# Substitutions in a minibinder against FliL

The target is the flagellar protein FliL from Burkholderiales, possibly a single domain of it. The site is largely helical and mixes acidic side chains with tyrosines and leucines.

Target sequence: MSAATAQSDSNRSAWTVILAGAALIATLAMGTWGWQKYAHPPEELVRPAPIYLSIDKIESKMSDGSVLAFKFGLQLKDPKDQQVLGPYAPAFRSMVANLTTELTYQDLSGPDSMTEMGGYIEYTLNDYLTQQGLPQRINGVLFEDWLLLM

The starting minibinder, 78 residues long: MSEEERRQVEEIARGLSPEHAAAVRELARRADLTGLNIPGFLFEFRVRRRRGPLSPEEVAEEIAAFRRQVEAAERALA

Modelled complex:
């Protein structure tokens, strides 16, 4: 804004130019440097890590004589669910071991087999929880070991 | 629901009676709305069917199990 502009403000809104200049300066000062530092909304609370119920290793002879050995954890949404479901771990292990006796090497040799088996375990165990009248849910299966031998 | 999952559901339904096919399609749609794990059902059905065609009674058992899971998932969302 030049001094010459200030001298010619008879019927003109020189205030508009001054106001625009001030608004621009304030926006630049706050938006460029301060806004970048304050662009973050209130920081989201730190979320706890997912809760897993670990199931002891299973070694199973499948229906075609192949051997499957694996260890897995059941993902739960909340630590209270672990306390409720922890006593069921032996039953979960037994049910999953039983599932594997019906499988063959071919069922498990594909590129997505661990994901599919995890979904199968989750589906089967959640049905059991429903049958027991339990509201808790398994939200995923994570395999720690996985060994498939012909 | 992924395209592959939708294709697999339809493949299963085409091999069933009209009543069972309608049930499977409806339950798959409801499961998708709740976030229930459809791949688990698909895997179980594939494994059982590999040993030979499922009887109408065996199909009904699979549908009943799937229905229980879908209904439980719907209650959890309420």
């Amino acid at each position: 804004m030049s001094a010459a502009t200030a001298q010619s403000d008879s019927n003109r809104s020189a205030w508009t130019v001054i106001l625009a200049g001030a608004a621009l300066i304030a926006t630049l000062a706050m938006g460029t440097w301060g806004w970048q530092k304050y662009a973050h909304p209130p920081e989201e609370l730190v979320r706890p890590a997912p809760i897993y119920l670990s199931i002891d290793k299973i070694e199973s002879k499948m229906s075609d004589g192949s051997v499957l050995a694996f260890k897995f954890g059941l993902q739960l949404k909340d630590p209270k669910d672990q306390q409720v479901l922890g006593p069921y771990a032996p039953a979960f292990r037994s049910m999953v071991a039983n599932l594997t006796t019906e499988l063959t090497y071919q069922d498990l040799s594909g590129p997505d087999s661990m994901t599919e088996m995890g979904g199968y375990i989750e589906y089967t165990l959640n049905d059991y929880l429903t049958q027991q009248g339990l509201p808790q849910r398994i939200n995923g299966v994570l395999f720690e070991d996985w060994l498939l031998l012909m | 629901m992924s395209e592959e999952e939708r294709r697999q559901v339809e493949e299963i339904a085409r091999g069933l009676s009209p009543e069972h096919a309608a049930a499977v399609r409806e339950l798959a749609r409801r499961a998708d709305l709740t976030g229930l794990n459809i791949p688990g059902f698909l895997f179980e059905f594939r494994v059982r069917r590999r040993r030979g065609p499922l009887s109408p009674e065996e199909v009904a058992e699979e549908i009943a199990a799937f229905r229980r899971q879908v209904e439980a998932a719907e209650r959890a969302l309420a």

All structures and binding outcomes here are computed predictions, not measurements. Each mutant is compared with the parent sequence, the best design so far, and its substitutions are dropped unless noted otherwise.

## R46E

The R46E mutant seems, in the model, to bind less strongly than the parent sequence. Arg46, in binder helix 3, forms a salt bridge with target Glu116. Glutamate would put like charges together, a likely source of repulsion, though the mutant has no reliable pose.

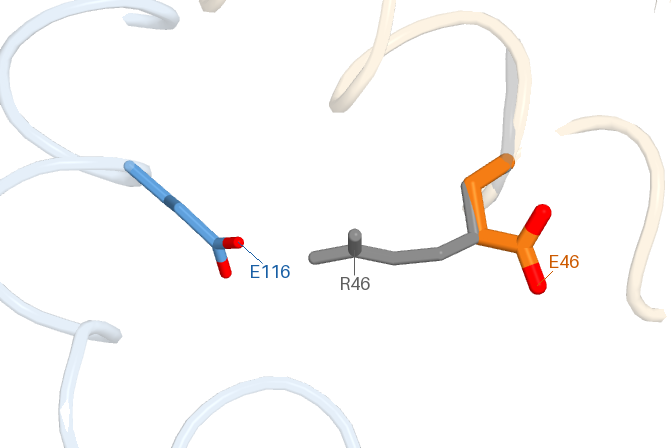
R46E overlaid on the parent's pose near Glu116, with the old side chain gray, the new one orange and target residues blue. These views use one predicted model apiece and draw its polar contacts as dashes; only those that persist from model to model count as bonds in the text.

## R50S and R68M

This mutant is predicted to associate far less readily than the parent. Binder Arg50, in helix 3, packs and pairs with target Asp107, while Arg68, in helix 4, pairs with target Asp127. Neither replacement can form a salt bridge, but the model leaves the pose uncertain and the two effects cannot be separated.

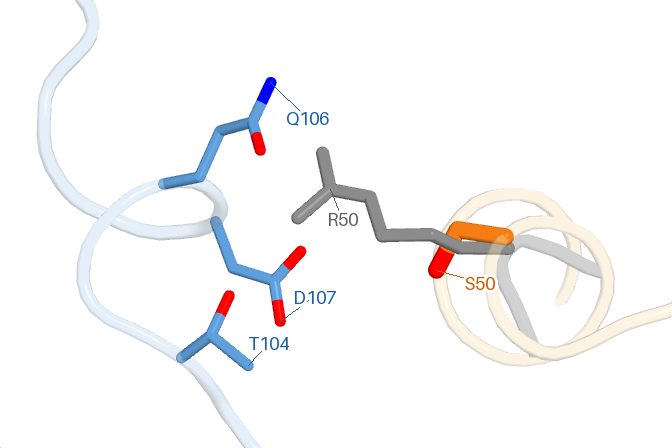
R50S overlaid on the parent's pose near target Thr104, Gln106 and Asp107.

## R51M, R68K and Q69P

The modeled complex is less tight than the parent's, and its geometry is unresolved. Binder Arg51 hydrogen-bonds to the backbone of target Glu102, which methionine's side chain cannot do. Lysine keeps the charge of Arg68 with less reach. Proline replaces Gln69, which packs against target Tyr123 and Asp127, and may distort helix 4. Any of these could contribute.

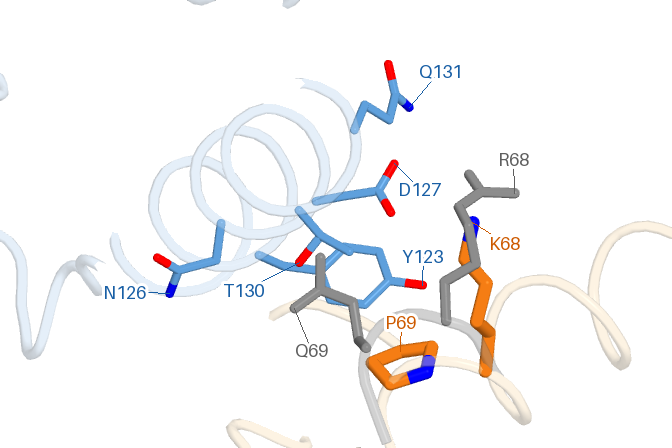
Q69P and R68K with target Tyr123, Asn126, Asp127, Thr130 and Gln131.

## R46F

With R46F in place, the binder is expected to bind worse. No dependable pose emerges, but phenylalanine cannot pair with target Glu116, suggesting that bulk does not substitute for charge.

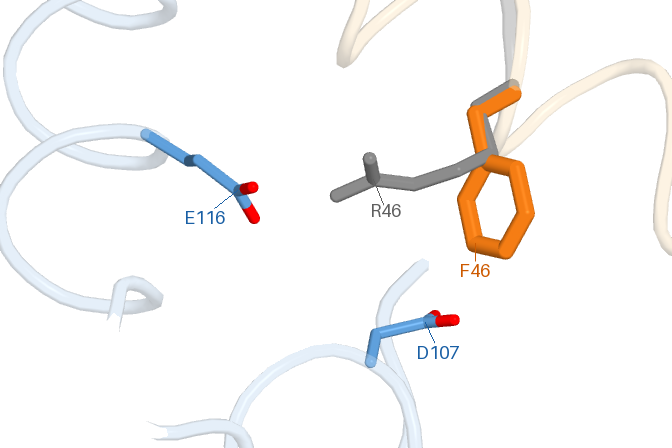
R46F with target Asp107 and Glu116.

## F43Y

The F43Y form performs on a par with the parent in the prediction. Binder Phe43, in helix 3, packs against target Glu116 and Tyr120, and tyrosine does the same. The ring appears to do the work, with the hydroxyl merely tolerated.

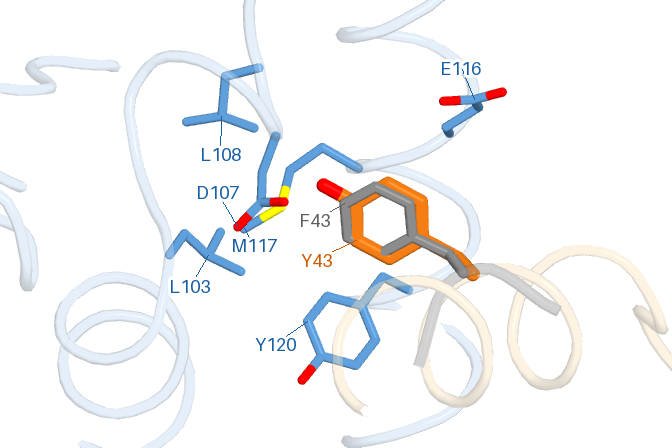
F43Y among target Leu103, Asp107, Leu108, Glu116, Met117 and Tyr120.

## R50Q

Predicted binding is much weaker for R50Q, which the model cannot place with confidence. Glutamine is long and polar but neutral, so this single substitution points to the importance of arginine's salt bridge with target Asp107.

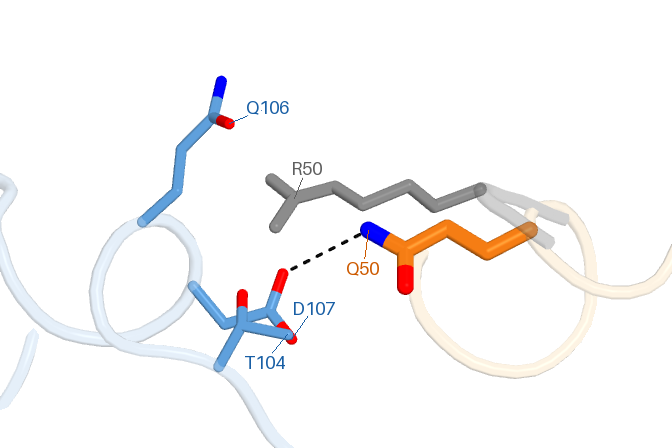
R50Q with target Thr104, Gln106 and Asp107.

## R46N and R50H

This pair is expected to associate much less readily than the parent. Asparagine and a mostly neutral histidine replace the binder arginines facing target Glu116 and Asp107. Losing both salt bridges probably explains the drop, although no clear pose is available.

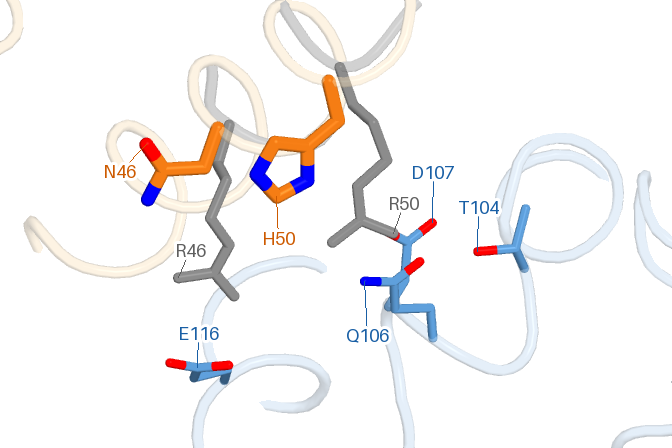
R50H and R46N overlaid on the parent's pose near target Thr104, Gln106, Asp107 and Glu116.

## R46V

The R46V complex is computed to be far looser than the parent's, with no settled pose. Like glutamate and phenylalanine, valine cannot pair with target Glu116. It is also short and β-branched, a poor helix former, which may explain the larger penalty.

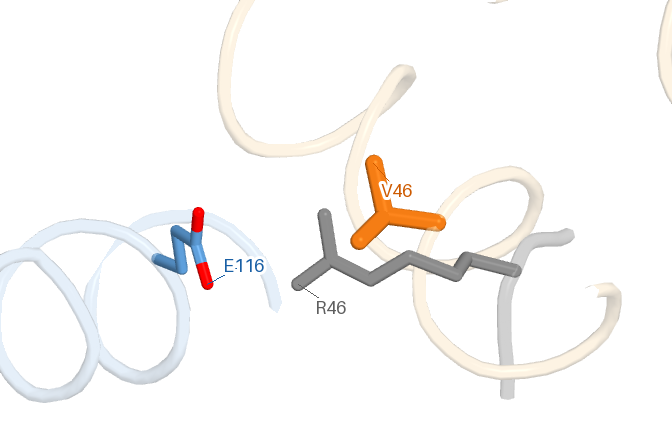
R46V beside target Glu116.

## F43A

With F43A, expected binding is far worse and the placement is uncertain. Alanine removes the ring that rests on target Glu116 and Tyr120. Since tyrosine is tolerated, this position probably needs a large packing surface.

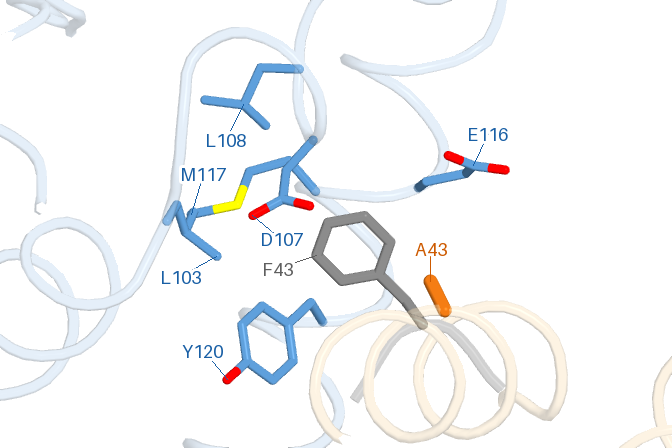
F43A overlaid on the parent's pose near target Leu103, Asp107, Leu108, Glu116, Met117 and Tyr120.

## F41Y, R46N and Q69Y

This form performs far below the parent in the model. Binder Phe41 and Gln69 both lie against target Tyr123, and both become larger as Arg46 loses its charge. The missing Glu116 salt bridge could suffice, and without a trustworthy pose the tyrosines cannot be judged.

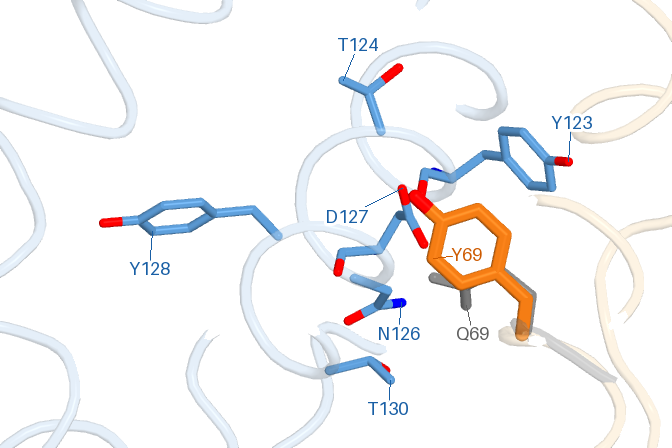
Q69Y overlaid on the parent's pose near target Tyr123, Thr124, Asn126, Asp127, Tyr128 and Thr130.

## V47N and Q69Y

This mutant seems to bind far less strongly in the prediction, and its pose is undetermined. Binder Val47, in helix 3, packs on target Leu103, a poor partner for polar asparagine. Tyr69 might also crowd target Tyr123 and Asp127, but neither substitution is tested alone.

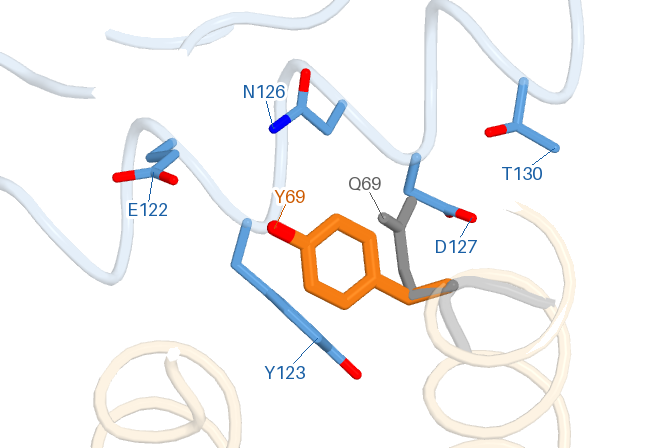
Q69Y overlaid on the parent's pose near target Glu122, Tyr123, Asn126, Asp127 and Thr130.

## R51A

R51A is predicted to associate about as readily as the parent. Arg51, in helix 3, packs on target Glu102 and hydrogen-bonds to its backbone, whereas alanine makes no lasting contact. Binder Arg50 picks up a hydrogen bond to that backbone, which may compensate.

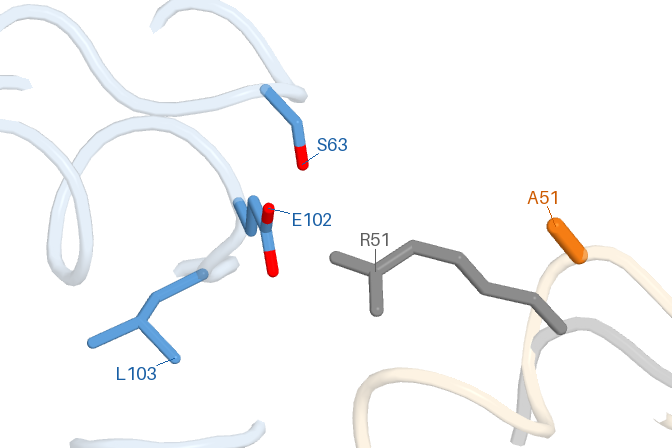
R51A with target Ser63, Glu102 and Leu103.

## E62M and A65Q

The modeled complex is tighter than the parent's, and both helix 4 substitutions carry forward. Binder position 62 only grazes target Tyr123, before and after. Ala65 scarcely reaches target Tyr123 and Asp127, while the longer Gln65 packs against both. That packing may help, as may removing a negative charge near an acidic site; the two are not tested apart.

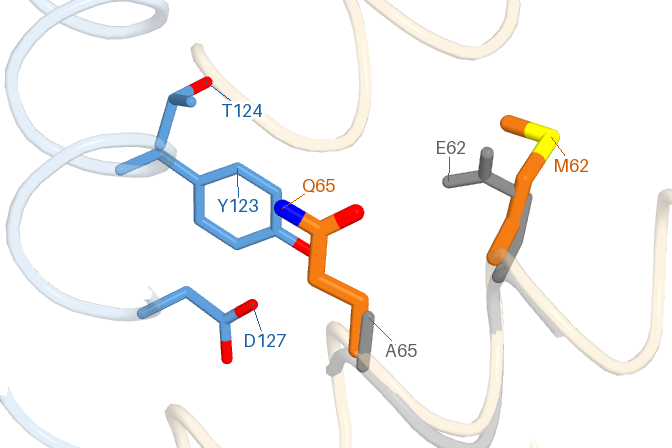
A65Q and E62M with target Tyr123, Thr124 and Asp127.

## V47A, Q69L and A76E

With these three in place, the binder is expected to bind better, and all join the parent sequence. In the parent, binder Gln69 packs on target Tyr123, Asn126 and Asp127 and hydrogen-bonds to the Asn126 backbone. Leucine keeps the packing without that bond.

Ala47 gives up valine's packing, only brushing target Leu103 and Asp107, while binder Arg50 gains packing on target Gln106. Glu76, in helix 4, lightly touches target Pro135 and Arg137, where alanine had no stable contact. Leucine's nonpolar surface may suit the tyrosine ring, but credit belongs to the set.

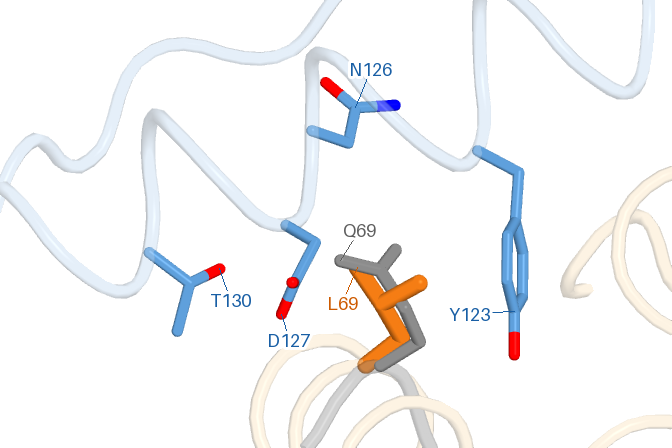
Q69L with target Tyr123, Asn126, Asp127 and Thr130.

## N37P

The N37P form outperforms the parent in the prediction and is kept. Binder Asn37, in a loop, hydrogen-bonds to target Glu122 in the starting design but by now only skims Gly119, Glu122 and Tyr123. Proline skims Glu122 alone. Contacts do not explain the gain; a stiffer loop is one possibility.

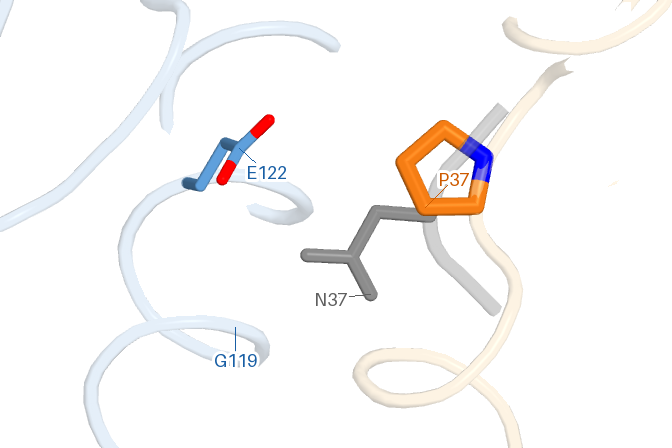
N37P near target Gly119 and Glu122.

## P39V

P39V seems, by computation, to bind more strongly, and becomes the parent sequence. Binder Pro39, in helix 3, has no consistent target contact, whereas valine packs on target Glu116 and Gly119. Glycine's lack of a side chain probably leaves room for a compact nonpolar group against the target helix.

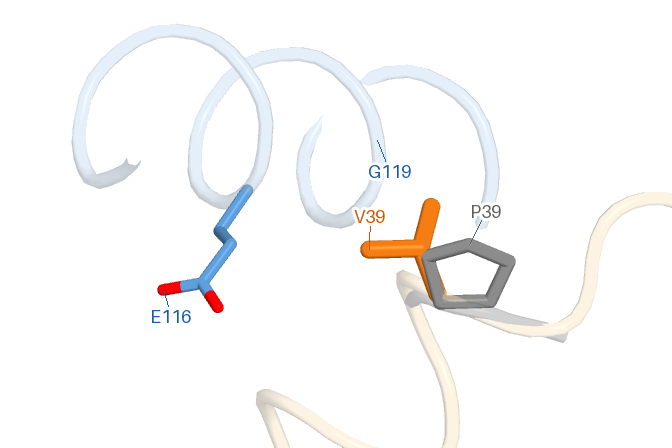
P39V with target Glu116 and Gly119.

## L69M

L69M is expected to associate as readily as the parent, so leucine stays. Both side chains pack against target Tyr123, Asn126 and Asp127, suggesting that this patch accepts medium-sized nonpolar residues of differing shape.

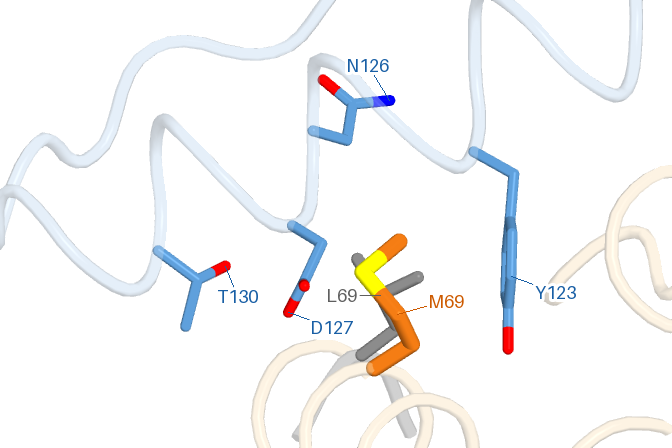
L69M with target Tyr123, Asn126, Asp127 and Thr130.

## R46K, R50V and Q65N

This complex is predicted to be much looser than the parent's. Binder Lys46 preserves the salt bridge to target Glu116. Val50, however, loses arginine's salt bridge to target Asp107 and its packing on Gln106, leaving only glancing contact. The shorter Asn65 hardly reaches target Tyr123 and Asp127, and binder Val39 stops packing on Gly119. R50Q makes the loss of Arg50 a likely contributor, though its share is unknown.

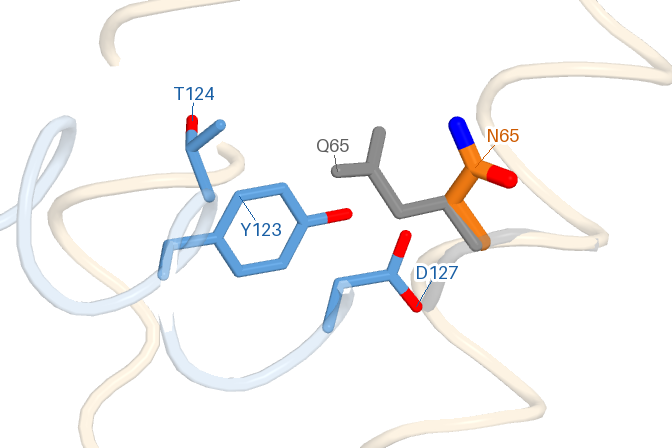
Q65N with target Tyr123, Thr124 and Asp127.

## What this target wants from a binder

The best design carries N37P, P39V, V47A, E62M, A65Q, Q69L and A76E. Its predicted binding is far better than the starting design's, and its interface is modeled with confidence.

Final sequence: MSEEERRQVEEIARGLSPEHAAAVRELARRADLTGLPIVGFLFEFRARRRRGPLSPEEVAEMIAQFRRLVEAAERELA

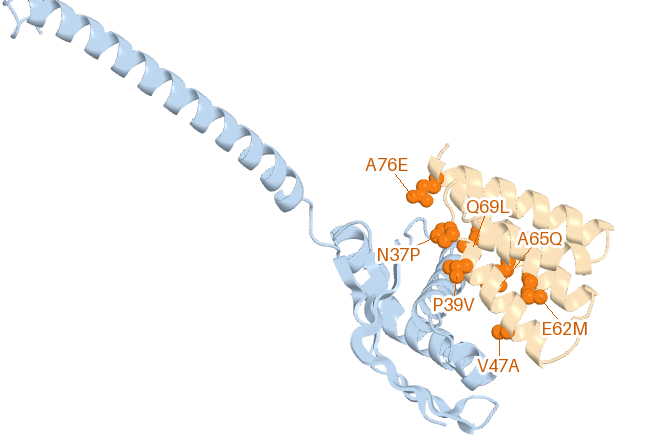
The final complex, target pale blue and binder pale orange, with side chains that differ from the start as orange spheres.

The predictions favor positive charges facing the target's acids, above all binder Arg46 against Glu116 and Arg50 against Asp107. Binder Arg68 pairs with target Asp127 but is never changed alone. Arg51 ends up paired with target Glu102, yet alanine is tolerated there in the starting design.

They also favor an aromatic ring at binder position 43, which in the final model packs on target Leu103, Asp107, Leu108, Glu116 and Tyr120. Binder Phe41, Gln65 and Leu69 cover target Tyr123, and Phe66 adds a backbone hydrogen bond to it. Position 69 accepts leucine or methionine, valine at 39 fits against target Gly119, and proline suits loop position 37.

The predictions argue against neutral or acidic residues at binder position 46, neutral ones at 50, and a small side chain at 43. Proline and tyrosine at 69 and asparagine at 47 and 65 appear only in combinations predicted to bind worse, so they are suspect but not individually excluded.